Substitutions in a minibinder against a thiamine-binding domain protein

The target was a fungal protein containing a thiamine-binding protein domain. The site studied spanned several strands, neighbouring loops and an adjacent helical surface.

Target sequence: MEYSTLPTPPICVADFSLSPLATPTASISNEIAAVQQLMKASGLSYSMHSAGTTVEGPWESVTCLIGQAHTLLHRNGVMRIQTDVRIGTRTDKEEHFAGKVSKVESILARKEDTTRAEGDQRKKQAVDL

Starting sequence of the 63-residue binder: MSAEEVYERELRAIERALRAGKISEEEAAYRMYAALLAYKFYLRLRAEGEVDYSFEDFLKINQ

A model of the two together, with the target as the first chain:
Amino acid sequence: MEYSTLPTPPICVADFSLSPLATPTASISNEIAAVQQLMKASGLSYSMHSAGTTVEGPWESVTCLIGQAHTLLHRNGVMRIQTDVRIGTRTDKEEHFAGKVSKVESILARKEDTTRAEGDQRKKQAVDL
Amino acid sequence: MSAEEVYERELRAIERALRAGKISEEEAAYRMYAALLAYKFYLRLRAEGEVDYSFEDFLKINQ
Repeated sequence: MEYSTLPTPPICVADFSLSPLATPTASISNEIAAVQQLMKASGLSYSMHSAGTTVEGPWESVTCLIGQAHTLLHRNGVMRIQTDVRIGTRTDKEEHFAGKVSKVESILARKEDTTRAEGDQRKKQAVDL
Repeated sequence: MSAEEVYERELRAIERALRAGKISEEEAAYRMYAALLAYKFYLRLRAEGEVDYSFEDFLKINQ
């Protein structure tokens, strides 16, 4: 097996909690707003709740989004960031992809069409947390 | 609000969601674990002088 060609999962659910350290000021209101705007712009299904942020999507999209949050905050002058991540995948059940859309539409939207994913509402809980 | 008061508020919010049937027992257990982890981590960072913002703001970046 050539591991360099091994694809990443087409769908995952992540829970993450960003912790900005060494911030330029005691107020992080701009950082809070920046992360919320990033999540809205991502087109991924997400929910923010008392334990953090849940996001669903292709592995590469989800991990990229978390990384982009780090870059965004670093550009705003946050010198260190620690993020706790729990990430899950499964292959035994198609219905965790399906939210409020059909299984076929859900599969197609997640693989090829982010515009359709935005039409499915971006604030929903992951099915199998 | 003190960090302890904020933490206790978050635990009550999780309990309310569980009682209302909005989350499962397993999800509630995860959220309580995550809240405790965040609280303990924040207290350590605060004691070490690593952060100047409130625990409430610490949570808001993710809520």

All structures and binding effects here came from computation, not experiment. Each variant was made from, and compared with, the best design so far, called the baseline. The starting binder, the first baseline, could not be placed reliably on the target.

With Glu27 to Leu in the binder's second helix and Phe58 to Tyr in its third, binding was expected to decrease. The pose stayed uncertain, so contacts offered no explanation.

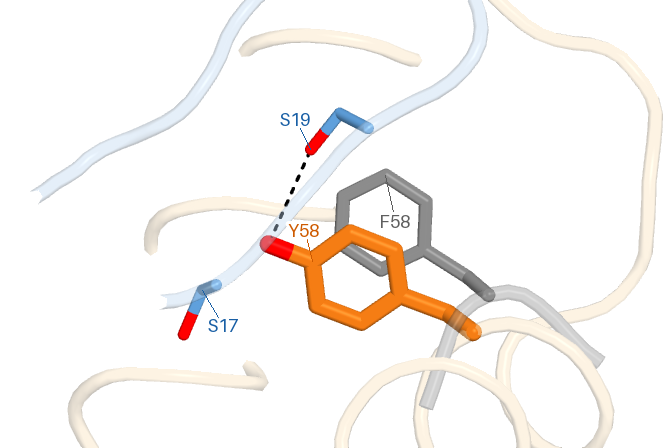
Phe58 to Tyr near target Ser17 and Ser19, with the old side chain gray, the new one orange and target residues blue. In every panel, a dashed line is a polar contact in that particular model; the text counts only contacts that most of the models share.

Introducing Glu27 to Arg, along with Lys60 to Pro and Asn62 to Arg in the third helix, lowered predicted affinity. Proline tends to disrupt helices, but without a dependable pose the cause remained open.

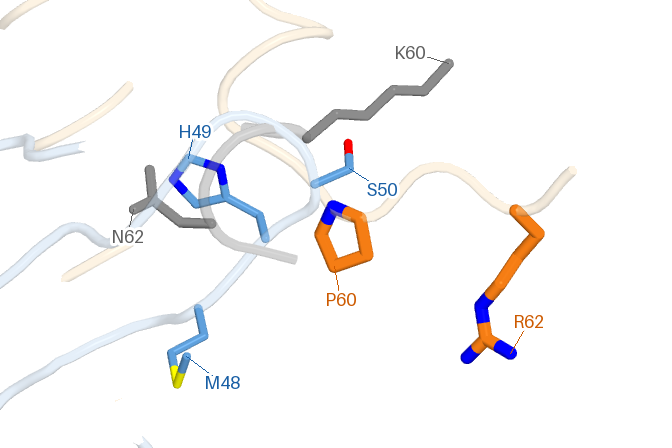
Lys60 to Pro and Asn62 to Arg near target Met48, His49 and Ser50, with the old binder overlaid on the new pose.

For Tyr53 to His, in a binder loop, computed affinity was compromised. Again there was no settled binding mode to interpret.

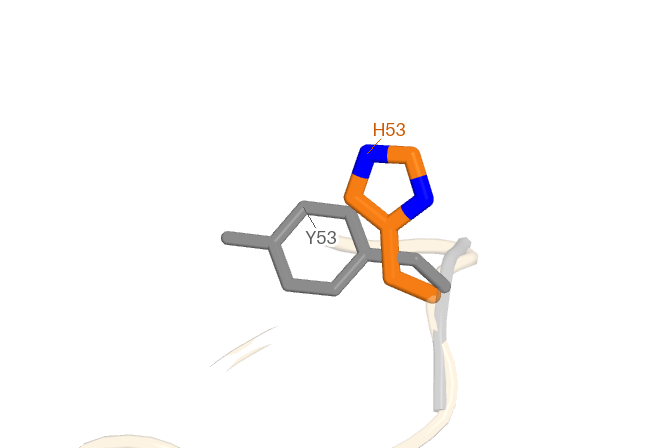
Tyr53 to His, with the old binder overlaid on the new pose and no target residue close enough to draw.

The variant with Asp57 to Glu and Ile61 to Leu, both in the third helix, was predicted to be less able to bind. These conservative substitutions left the placement unresolved, and the starting design remained the baseline.

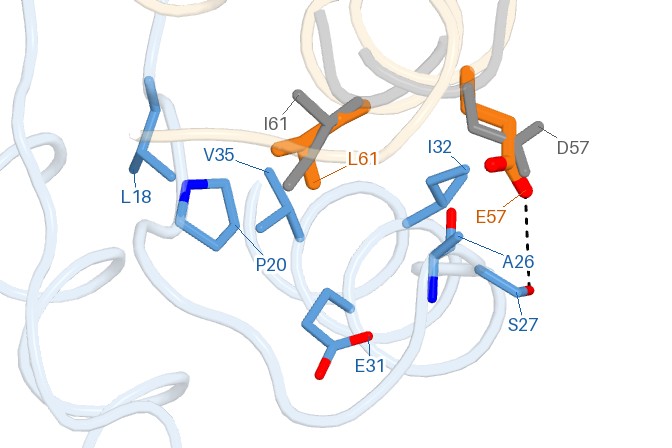
Asp57 to Glu and Ile61 to Leu near target Pro20, Glu31, Ile32 and Val35.

With Leu37 to Arg and Ala38 to His in the second helix, binding was expected to increase. A credible pose emerged: Arg37 formed a salt bridge with target Asp84, while His38 hydrogen-bonded to target Ser17 and rested against Ser17 and Ala51. Polar side chains probably suited this polar strand surface better than the hydrocarbon ones they replaced. This variant became the baseline.

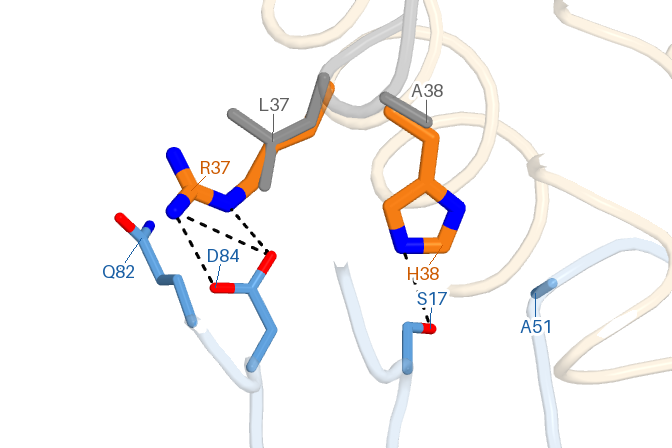
Leu37 to Arg and Ala38 to His beside target Ser17, Ala51 and Asp84.

Introducing Leu45 to Phe in the second helix, Lys60 to Arg and Asn62 to Gln reduced modelled affinity. Each position kept its target partners, including Leu21, Ile32 and Leu18, respectively. Elsewhere, however, binder Ile14 and Gln63 lost touch with target Ser50, and binder Phe41 with target Ser19, which may explain the decline. The baseline stood.

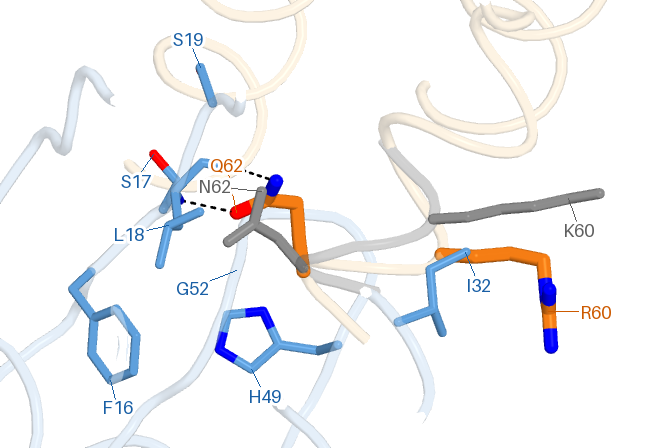
Lys60 to Arg and Asn62 to Gln near target Ser17, Leu18, Ile32 and Gly52.

For Tyr30 to Glu, Ala34 to Ile and Phe41 to Ser, all in the second helix, predicted affinity improved. Glu30 formed a salt bridge with target Arg86, where tyrosine had only packed, and Ile34 reached target Asp15 as well as Ala51. Ser41 traded packing against target Ser19 and Gln82 for a hydrogen bond to Asp84. The pose shifted, bringing binder Arg37 into a salt bridge with target Asp15, while binder Glu27 left both a pairing with target Arg86 and a repulsive approach to Asp15. Better charge matching was a plausible reason, and all three substitutions were kept.

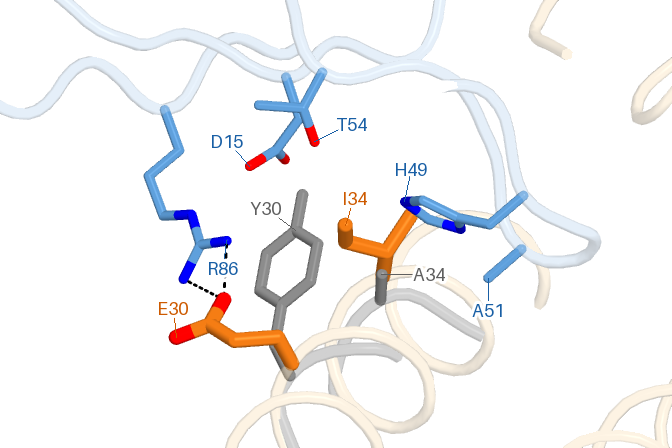
Tyr30 to Glu and Ala34 to Ile near target Asp15, Ala51 and Arg86, with the old binder overlaid on the new pose.

The variant with Ala20 to Ser in the first helix, Ala35 to Leu in the second and Leu45 to Phe was predicted to be far better able to bind. Ser20 and Leu35 only grazed the target. Whereas Leu45 had touched only target Leu21, the phenylalanine ring also covered Ser19 and Gln82, perhaps using space vacated by binder Phe41. That could explain why this substitution had added no contacts earlier, although its contribution was not isolated. This became the baseline.

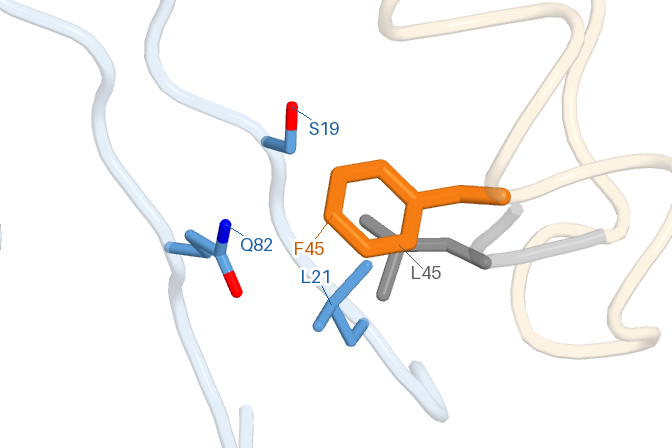
Leu45 to Phe against target Ser19, Leu21 and Gln82.

With Gly21 to Leu in a loop and Ile61 to Leu, binding was expected to decrease. Position 21 lost a faint contact with target Asp120, while Leu61 retained target Glu31, Ile32 and Val35 and added Pro20 and Ile28. The contacts did not explain the decline, though losing a flexible glycine might have strained the loop. Neither substitution was kept.

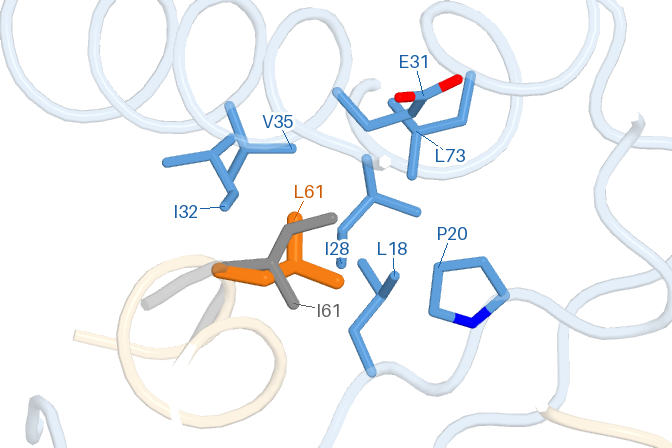
Ile61 to Leu among target Pro20, Ile28, Glu31, Ile32 and Val35.

Introducing Ser41 to Gln, Asp57 to Glu and Asn62 to Gln sharply lowered predicted affinity. Gln41 exchanged the hydrogen bond to target Asp84 for bonds to Ser19 and the Ser17 backbone. Glu57 gained a bond to target Ser27, and Gln62 kept the asparagine's partners. Binder Arg37 lost its bond to target Ser17, so the longer Gln41 may have crowded its neighbour. The variant was discarded.

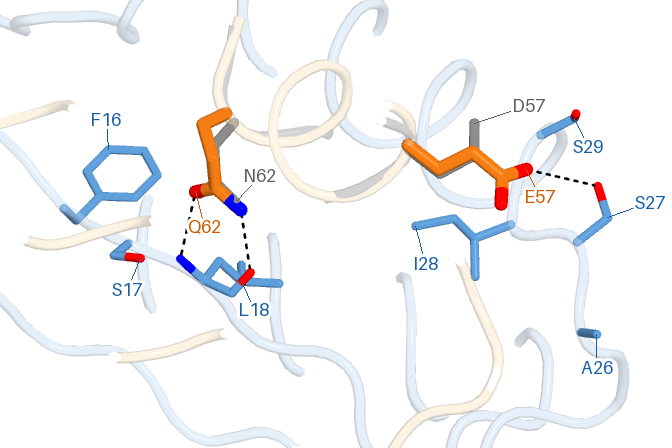
Asp57 to Glu and Asn62 to Gln near target Ser17, Leu18, Ser27 and Ile28.

For Arg37 to Tyr, computed affinity was severely compromised. Despite lying near positively charged target Arg86, the arginine had made a salt bridge with Asp15 and hydrogen bonds to Ser17 and the Phe16 backbone. Tyrosine engaged only target Asp84, and the pose shifted. A neutral ring apparently could not replace a charged group with several hydrogen-bond donors, and Arg37 stayed.

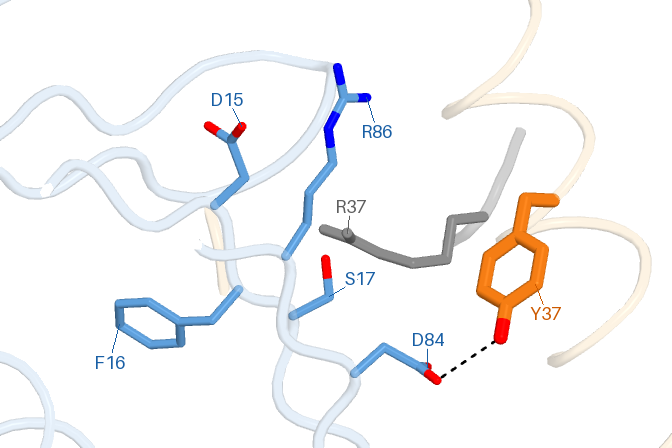
Arg37 to Tyr near target Asp15, Phe16, Ser17, Asp84 and Arg86.

The variant with Arg37 to Ser, Phe45 to Val and Phe58 to Leu was predicted to be much less able to bind. Ser37 merely brushed target Ser17, Val45 kept the ring's partners, and Leu58 held target Ser19 but lost Leu18. The shorter side chains probably gave up both charge pairing and buried surface. The baseline was retained.

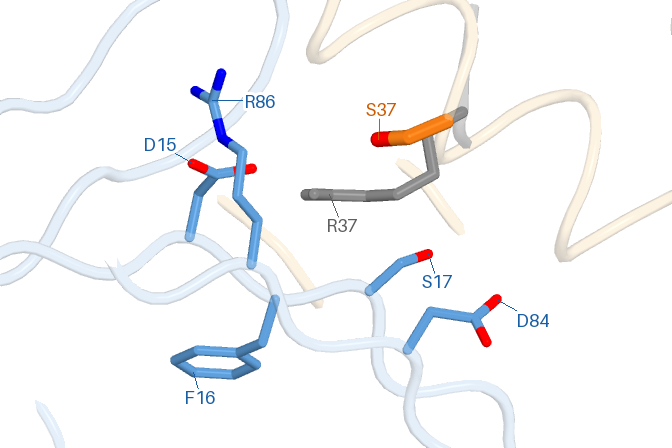
Arg37 to Ser near target Asp15, Phe16 and Ser17.

With Arg37 to Met, Asp57 to Phe and Lys60 to Ile, binding was expected to fall steeply. The binder could no longer be positioned reliably, and the variant was dropped. Methionine has length but no charge to offer target Asp15, though the other two substitutions could also have contributed.

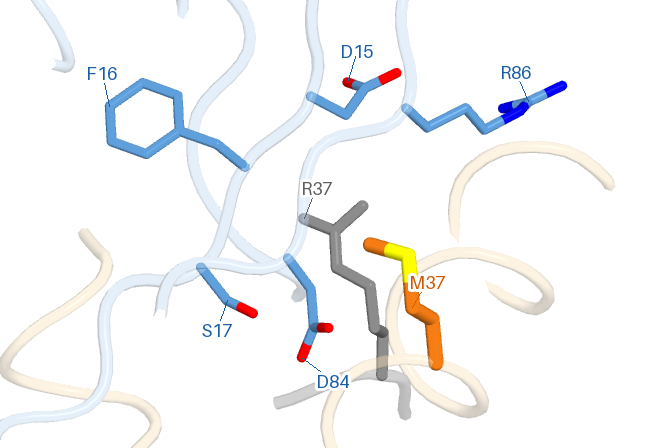
Arg37 to Met near target Asp15, Ser17 and Arg86.

Introducing Arg31 to Lys in the second helix, Arg37 to Ser and Phe58 to Tyr greatly decreased modelled affinity. In the baseline, Arg31 had leaned on target His49 and Phe58 on target Leu18 and Ser19. This variant had no trustworthy pose and was set aside, with the loss of Arg37 again the likeliest cause.

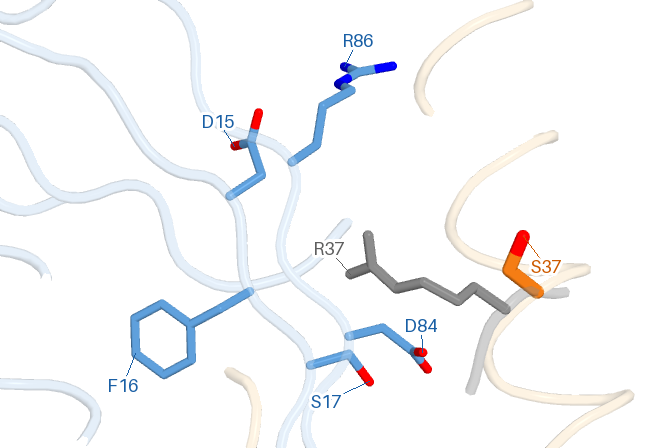
Arg37 to Ser near target Asp15, Asp84 and Arg86.

For Lys60 to Phe, predicted affinity improved. Both side chains lay against target Ile32, but the backbone of Phe60 also hydrogen-bonded to target Gln36. An uncharged ring probably made a better cover for the hydrophobic isoleucine than a flexible lysine. This variant became the baseline.

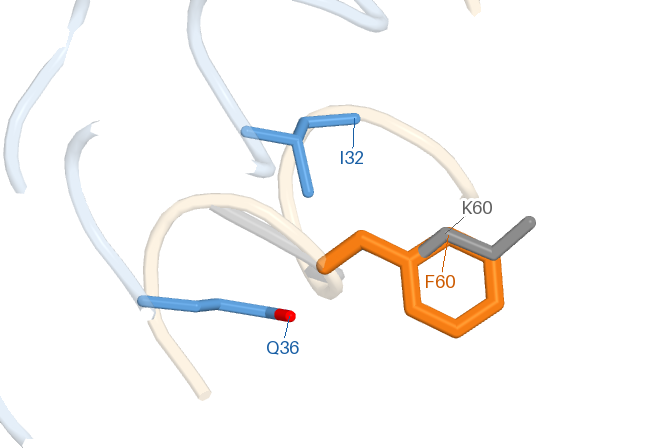
Lys60 to Phe beside target Ile32 and Gln36.

The variant with Gln63 to Glu, at the binder's C-terminus, was predicted to be far less able to bind. Glutamine had touched target Ser50 and hydrogen-bonded to its backbone. Glutamate lay against target Met48 instead, keeping the main-chain bond to target Thr53. The likely reason was that an amide can donate a hydrogen bond and a carboxylate cannot. Gln63 was retained.

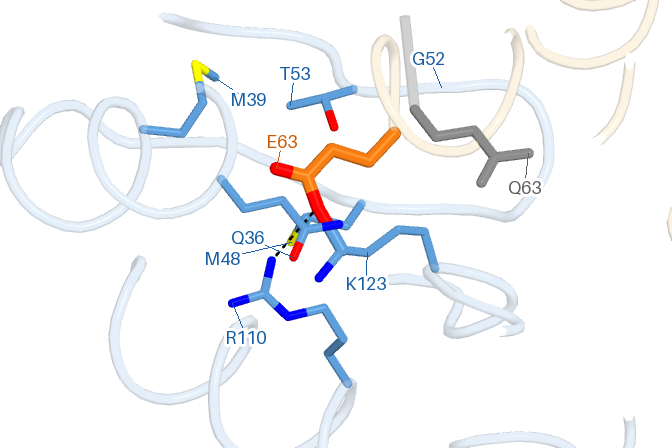
Gln63 to Glu near target Met48, Gly52 and Thr53.

With Asp57 to Trp and Phe60 to Asn, binding was expected to drop markedly. Trp57 added packing against target Pro20 and a bond to the target Ile28 backbone, but Asn60, though still touching target Ile32, lost the bond to Gln36. Binder Asp52 and Tyr53 also parted from target Ala26 and Thr23. The bulky tryptophan may have displaced that loop while asparagine covered Ile32 poorly, and neither was kept.

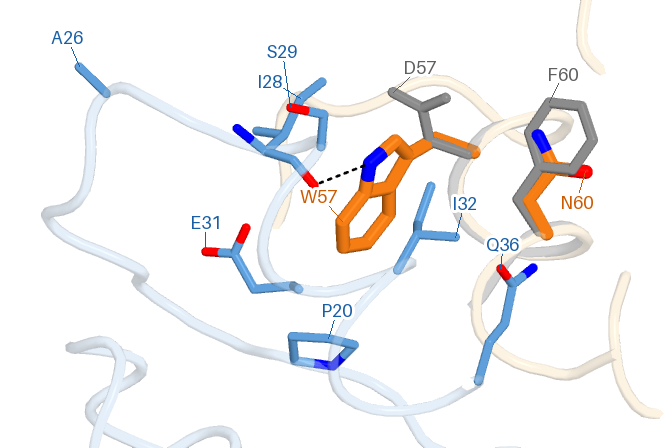
Asp57 to Trp and Phe60 to Asn near target Pro20, Ile28, Ile32 and Gln36.

The best design overall was the Lys60 to Phe variant, which also carried Ser20, Glu30, Ile34, Leu35, Arg37, His38, Ser41 and Phe45. It had a well-defined modelled interface and was predicted to bind far better than the starting design.

Final sequence: MSAEEVYERELRAIERALRSGKISEEEAAERMYILLRHYKSYLRFRAEGEVDYSFEDFLFINQ

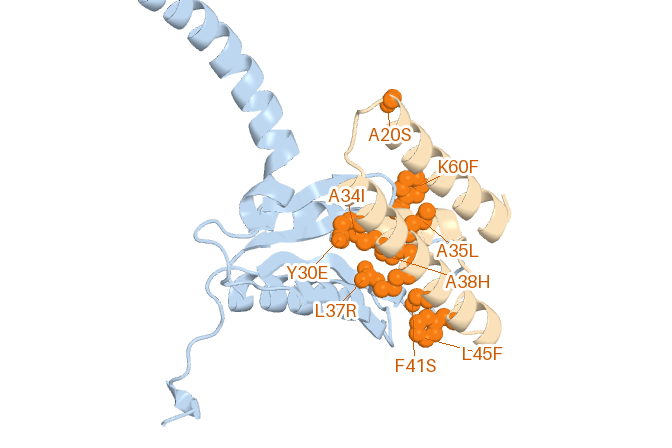
The final complex, with the target pale blue, the binder pale orange and side chains that differ from the start shown as orange spheres.

On the target's strands, the predictions favored matched charges and hydrogen bonds. Binder Arg37, facing target Asp15 and Ser17, had the firmest support, since every replacement variant fared far worse. Around it, binder Glu30 paired with target Arg86, His38 with target Ser17 and a small Ser41 with target Asp84, though these were never tested singly. At the binder's tail, amides were preferred: Asn62 by the target Leu18 backbone and, more clearly, Gln63 by the target Ser50 backbone.

Elsewhere, the predictions favored hydrophobic cover, with binder Phe45 on target Leu21, Phe58 on target Leu18, and Phe60 and Ile61 on target Ile32. They argued against an uncharged residue at binder position 37, an acid at 63 and, less certainly, larger side chains at 41, 57 and 62. Extra contacts did not reliably help when existing ones were lost in exchange.